# Substitutions in a minibinder against steroid delta-isomerase

The target is steroid delta-isomerase from Bacillales.

Target sequence: MPTQVEMKTALQHYVQGLHNSDAKLLSSLFSDHAKIQDPFGLGRVVEGREAIDTMYKYSVDVIDEAKIEAPIVGSHGNYAAVAFSFVTTVNGIISKTHAIDVMTFDDSCKIVDMKAYWGSDDNSRNLSATDYDF

Starting binder sequence: MTEEEKRAKEYLEFLEELVKKAKDDEAGIDKIVKMLILMGFVDPEEFEEAKKKVKEELEKIKKEQ

This is the structural model for those sequences.
Amino acid sequence: MPTQVEMKTALQHYVQGLHNSDAKLLSSLFSDHAKIQDPFGLGRVVEGREAIDTMYKYSVDVIDEAKIEAPIVGSHGNYAAVAFSFVTTVNGIISKTHAIDVMTFDDSCKIVDMKAYWGSDDNSRNLSATDYDF
Amino acid sequence: MTEEEKRAKEYLEFLEELVKKAKDDEAGIDKIVKMLILMGFVDPEEFEEAKKKVKEELEKIKKEQ
């Protein structure tokens, strides 16, 4: 079973990978058999090495920055969660999304399941300075 | 409105906004599809198919203008 420190470090690297557009780092955090539901509740499942690597390869191309918004929390088991935000710019549209990702880890501290919680009201488009500066 | 209907409406509105602002170059179309993948509207394996659909929507918009 991974330690709390190992799981929290993996989640710090996850957000760091998004911020730095580091698709190789992001890919390294996942098990070959991992399953992603992002956003959770949409019915979409991205599963396995190839699909996950492709998803992050494309996603980092539109992400400008990412930031941890609260202390990363662990569990009494092989689970940990991160609250974070990320900013995208596509064709002059600036979006900011707030999400909570809940990860399940295997014994090697690789992510085997990810549920990303965010809905339509957590994504803001055409941001003003007021909406952006909390 | 059901959650499924709300999501479908949001997808169509977001797609329409991105397509109306798209540049007529490959990089702009690529960015639209990558954003749709990030937002969960397009599966990553469907990248080339989604590019085709975005190009078709761009042509429809130009024809109507």
């Amino acid at each position: 079973m991974p330690t709390q420190v190992e799981m929290k470090t993996a989640l710090q690297h996850y957000v760091q990978g998004l911020h730095n557009s580091d698709a190789k780092l992001l890919s390294s955090l996942f098990s070959d058999h991992a399953k992603i539901q992002d956003p959770f509740g949409l019915g979409r499942v991205v599963e396995g090495r190839e699909a996950i690597d492709t998803m992050y390869k494309y996603s980092v191309d539109v992400i400008d920055e990412a930031k941890i918004e609260a202390p990363i929390v662990g569990s009494h088991g092989n689970y940990a969660a991160v609250a974070f935000s990320f900013v995208t710019t596509v064709n002059g549209i600036i979006s900011k999304t707030h999400a909570i990702d809940v990860m399940t880890f295997d014994d090697s501290c690789k992510i085997v399941d990810m549920k990303a919680y965010w809905g339509s009201d957590d994504n803001s488009r055409n941001l003003s300075a007021t909406d952006y500066d909390f | 409105m059901t959650e499924e209907e709300k999501r479908a409406k949001e997808y169509l509105e977001f797609l329409e906004e991105l397509v109306k602002k798209a540049k007529d170059d490959e990089a702009g179309i690529d960015k639209i599809v990558k954003m749709l993948i990030l937002m969960g509207f397009v599966d990553p394996e469907e990248f080339e198919e989604a590019k085709k659909k975005v190009k078709e929507e761009l042509e429809k918009i130009k024809k109507e203008q």

All structures here are predicted, and every effect on binding is computed from those models rather than measured.

1. L18Y with K31Q is computed to be neutral. In binder helix 1, leucine rests against target V90, and tyrosine extends that contact to I93 while hydrogen bonding to S95. In helix 2, glutamine gives up lysine's hydrogen bond to the target D61 backbone and its contact with V62, turning to V90 and the N91 backbone. Gains and losses may cancel, and the starting design remains the baseline.

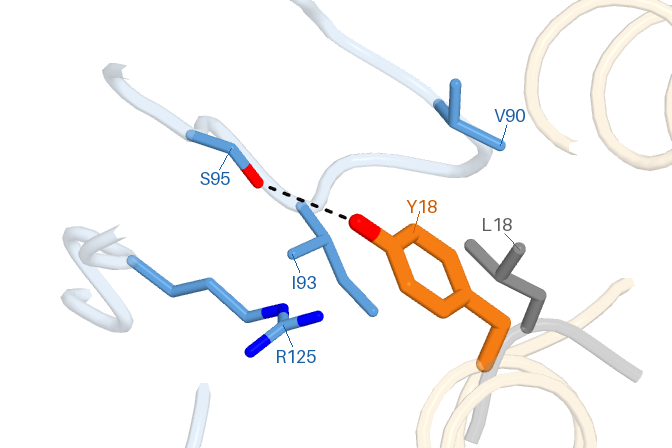
L18Y near target V90, I93, S95 and R125, with the old side chain gray, the new one orange and target residues blue. These views use one predicted model apiece and draw its polar contacts as dashes; the text goes by what most predictions agree on, which may be fewer bonds.

2. E45N has no appreciable predicted effect and is not kept. This binder loop residue only grazes target A51 as glutamate, and A51 and T54 as asparagine. So little is buried that the charge probably matters little.

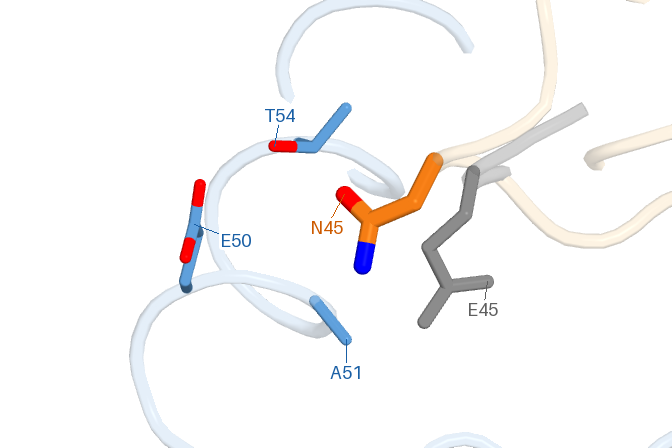
E45N beside target E50, A51 and T54.

3. M35Y is predicted to strengthen binding. The helix 2 methionine lies across target T88 and V90, and tyrosine keeps both contacts while adding a hydrogen bond to S95. A flat ring with a polar tip plausibly suits these strands, where hydrophobic and hydroxyl-bearing side chains mix. Elsewhere, the binder G28 backbone gains a hydrogen bond to target N91, while binder L18 leaves V90. This design becomes the baseline.

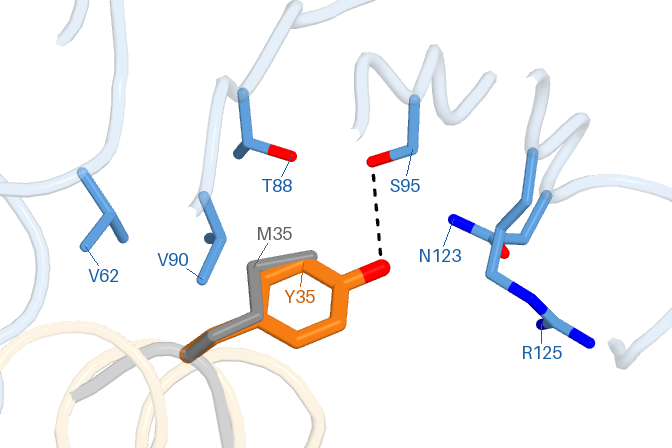
M35Y among target V62, T88, V90, S95, N123 and R125.

4. For E3D with I37V, the predicted effect is negligible. Near the start of helix 1, aspartate loses glutamate's faint contact with target G41, L42 and G43. In helix 2, valine does what isoleucine did, touching target M55 and Y58 and making a backbone hydrogen bond to R44. The smaller branched side chain seems sufficient, but neither substitution is carried forward.

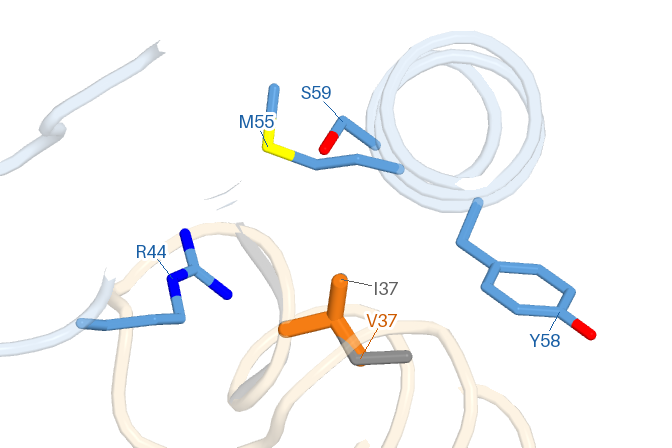
I37V with target R44, M55, Y58 and S59.

5. G28A with V42I is computed to be unfavorable, and both are dropped. Binder G28 in helix 2 and V42 in the following loop make backbone hydrogen bonds to target N91 and R44, respectively. Both bonds disappear, as does the one from binder K31 to target D61, although binder G40 now bonds to R44. Extra bulk may disturb these close backbone approaches, but either substitution could be responsible.

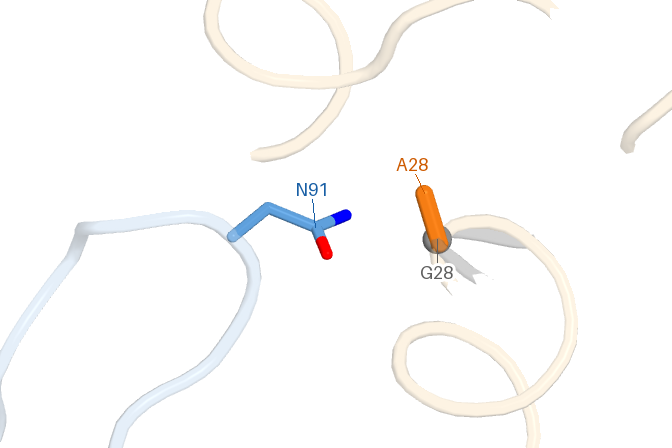
G28A next to target N91.

6. The pair M39S and F47M leaves predicted binding essentially unchanged and is not adopted. At the end of helix 2, methionine leans on target W118, whereas the short serine only skims it. In helix 3, methionine takes over phenylalanine's contact with target Y58, suggesting that this site does not need a ring.

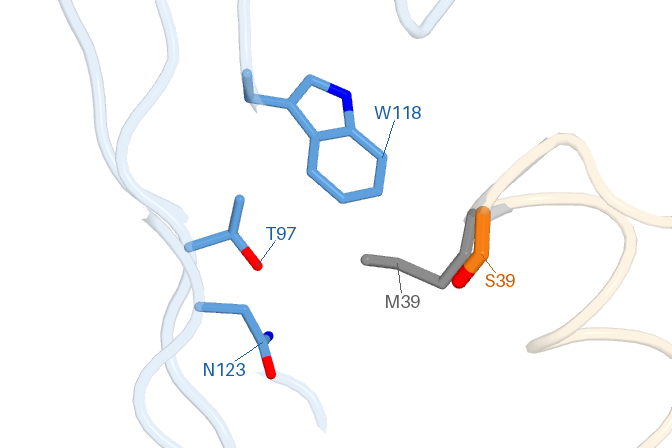
M39S facing target T97, W118 and N123.

7. R7L with M39L is also computed to be neutral, so the baseline stands. The helix 1 arginine touches target L42 and R44, and leucine loses those contacts but also removes a positive charge from beside R44, perhaps an even trade. At binder position 39, leucine preserves the hydrophobic contact with target W118.

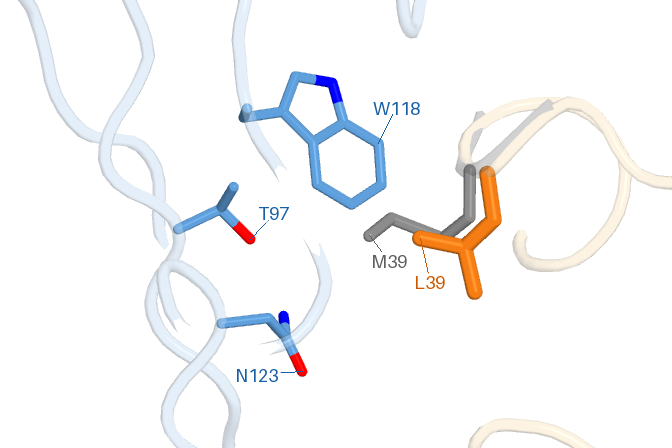
M39L with target T97, W118 and N123.

8. Combining E3R and K31R has little predicted effect. Binder position 3 stays peripheral despite the charge reversal, just brushing target G41. At binder position 31, arginine retains the hydrogen bond to the target D61 backbone and adds one to T89, along with contact with V62. Its branched head offers more donors, but the added contacts bring no net benefit and neither substitution is kept.

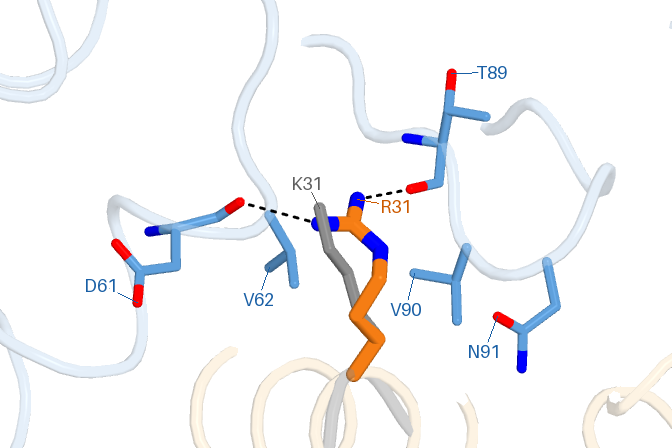
K31R near target D61, V62, T89, V90 and N91.

9. L38D is predicted to weaken binding severely and is rejected. This helix 2 leucine sits in a largely hydrophobic pocket made by target S59, V62, I63 and F86. With aspartate, the binder cannot be placed reliably, so there are no new contacts to interpret. The likely cost is losing the nonpolar packing and stripping water from a carboxylate that has no positive partner in the pocket.

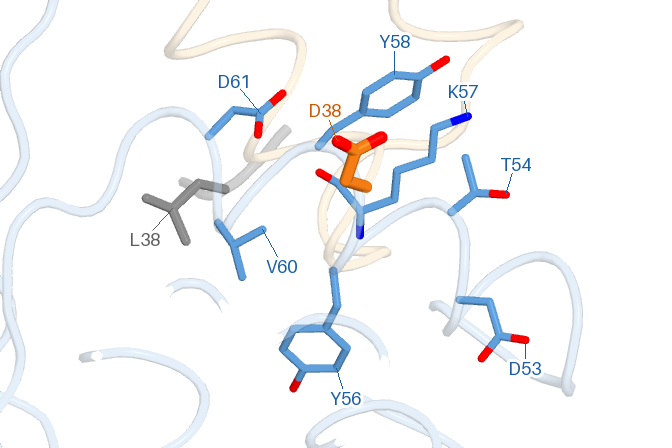
L38D laid onto the earlier design's pose, with target D53, T54, Y56, K57, Y58, V60 and D61.

10. For L18V with A22G, the predicted effect is positive. Neither position makes much contact: binder residue 18 grazes target I93 before and N91 and I93 after, and loop residue 22 loses its faint touch on N91. However, binder F14 now meets target V90 and I93, and binder E17 trades its salt bridge with target R125 for contact with I93. The smaller residues may let helix 1 settle differently, though their contributions cannot be separated. Both join M35Y in the baseline.

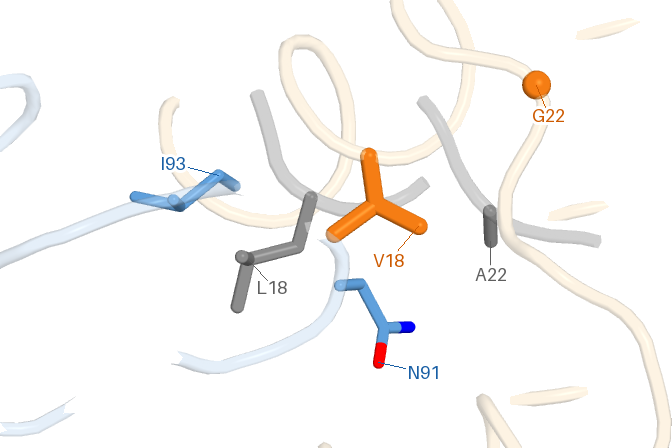
L18V and A22G near target N91 and I93, with the old binder laid onto the new pose.

11. K34I is computed to be strongly unfavorable. The helix 2 lysine lays its aliphatic stem along target Y58 and forms a salt bridge with D61. Isoleucine still touches Y58 and picks up V62, but it cannot pair with the carboxylate. Binder Y35 and I37 also lose contact with target T88 and M55, respectively. The salt bridge probably helps seat the whole helix, and lysine stays.

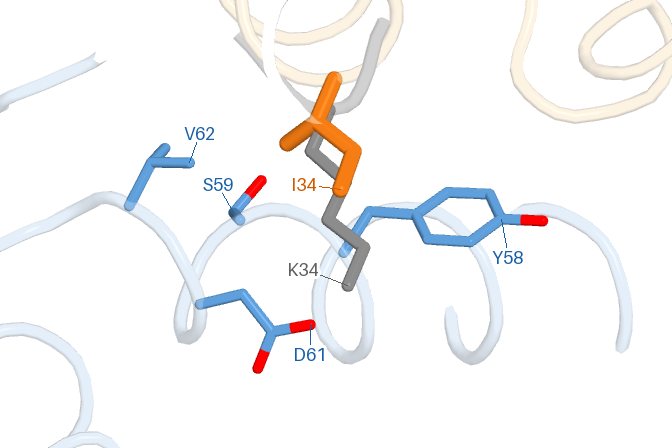
K34I with target Y58, S59, D61 and V62.

12. E13A with F47Y makes no real difference to predicted binding, and the baseline is unchanged. Binder position 13 in helix 1 is only marginally in reach of target R125 with either side chain. Tyrosine at binder position 47 meets target Y58 as phenylalanine does, with no hydrogen bond evident for its hydroxyl.

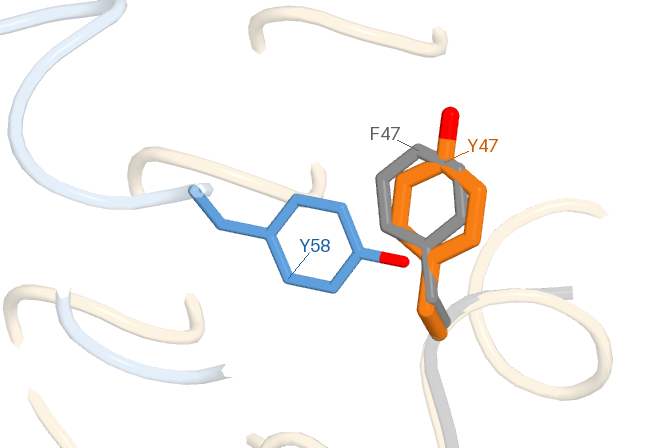
F47Y beside target Y58.

13. Introducing E17Y and M39W has a negative predicted effect. Tyrosine keeps the helix 1 glutamate's contact with target I93. Binder M39 reaches target F86, W118 and N123 in this baseline, and tryptophan loses F86. Binder K21 and K23 also come away from the target's N91 to I93 stretch. Either larger side chain could be displacing the binder, and neither is retained.

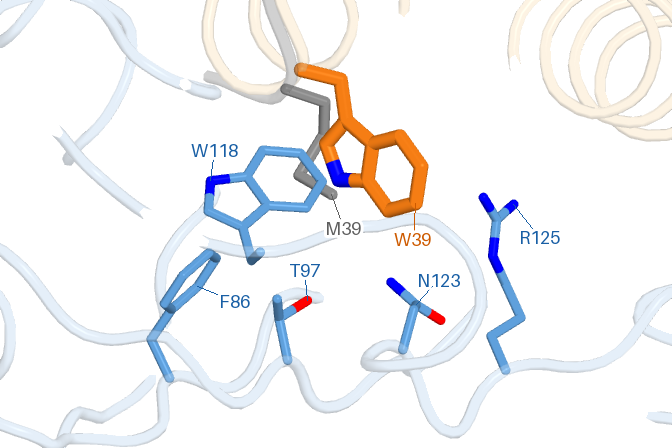
M39W among target F86, T97, W118, N123 and R125.

14. K31F with K34R is predicted to weaken binding and is set aside. Phenylalanine cannot donate binder K31's hydrogen bond to the target D61 backbone, and it only brushes V62, V90 and N91. Arginine at binder position 34 stays against target Y58 and bonds to its backbone, but misses the D61 salt bridge. Positive charge alone evidently does not guarantee that pairing, although the penalty cannot be assigned to one substitution.

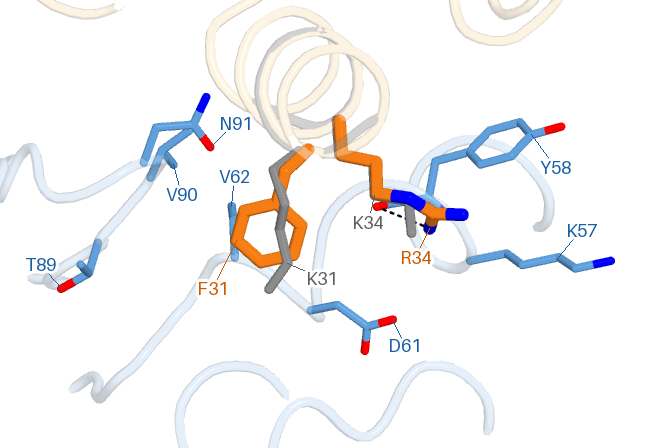
K34R and K31F near target K57, Y58, D61, V62, T89, V90 and N91.

15. With K34E and G40A, the predicted effect is strongly negative, and the baseline holds. No dependable binding mode emerges. Glutamate would put a negative charge beside target D61, where lysine made the salt bridge, and alanine replaces a binder loop glycine whose backbone bonds to target R44. Design 11 makes the loss of lysine a likely cause, but the glycine may matter too.

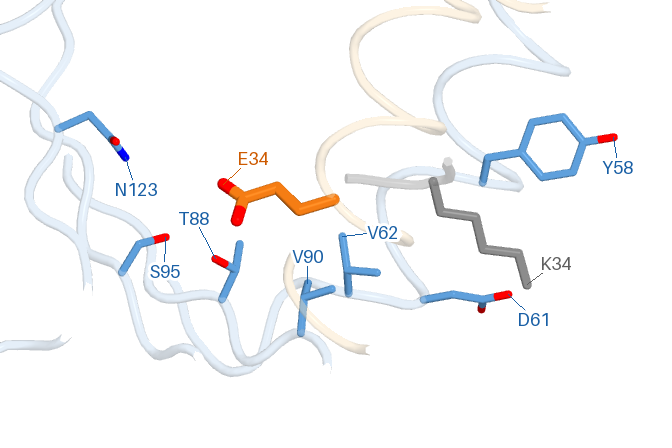
K34E laid onto the earlier design's pose, with target Y58, D61, V62, T88, V90, S95 and N123.

16. L12E with F14L is computed to be favorable, and both helix 1 substitutions enter the baseline. Binder position 12 has no persistent target contact before or after. At position 14, leucine only lightly touches the target V90 and I93 that phenylalanine lay against, while binder V18 moves onto target N91. The contacts do not explain the gain. Better seating or a more stable helix is possible, but neither substitution is tested alone.

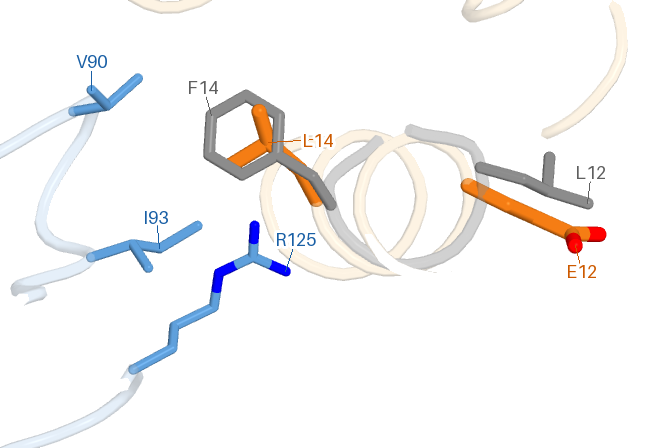
F14L and L12E, shown with target V90, I93 and R125.

17. For R7K, the predicted effect is negative, so arginine stays. It rests against target L42, which lysine scarcely reaches despite carrying the same charge. That lost packing may contribute, but R7L lost it too without a net penalty, in an earlier baseline and alongside M39L. Any preference for arginine therefore seems to depend on context.

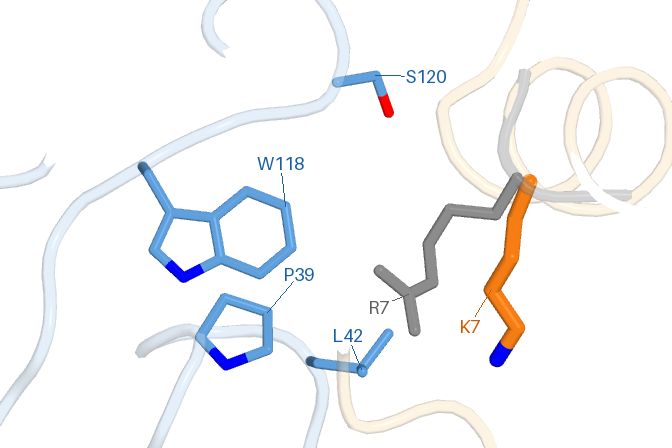
R7K near target P39, L42, W118 and S120.

The best design overall is design 16, which carries L12E, F14L, L18V, A22G and M35Y. It has a confidently modelled interface and is predicted to bind far better than the starting design.

Final binder sequence: MTEEEKRAKEYEELLEEVVKKGKDDEAGIDKIVKYLILMGFVDPEEFEEAKKKVKEELEKIKKEQ

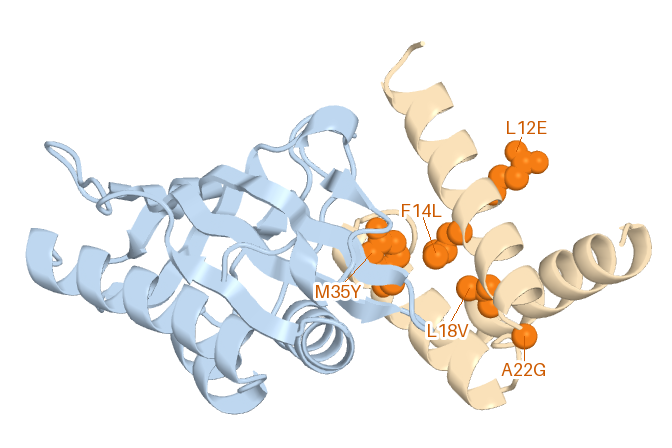
The whole final complex, with the target pale blue, the binder pale orange and side chains that differ from the start as orange spheres.

The predictions favor a binder anchored by helix 2. The clearest requirements are a hydrophobic side chain, here leucine, at binder position 38 against target I63 and F86, and lysine at 34, lying along target Y58 and pairing with D61. Tyrosine is preferred to methionine at 35, over target T88 and V90, although its hydrogen bond to S95 is not evident in the final model.

Around this core, binder I37, P44 and F47 cover the target helix bearing M55 and Y58, and binder M39 meets target F86, W118 and N123. Positions 37 and 47 accept the similar hydrophobic side chains tried, while 39 tolerates leucine or serine and 31 tolerates glutamine or arginine, all in paired substitutions. Along helix 1, the favored designs have smaller residues at 14, 18 and 22, near target V90 to I93, and keep arginine at 7 against target L42.

The models argue most strongly against putting an acidic residue at binder position 38 or losing the salt bridge at 34. They also suggest caution with added bulk at 17 and 39, or at 28, 40 and 42, where the binder backbone approaches the target, though that evidence comes only from paired substitutions.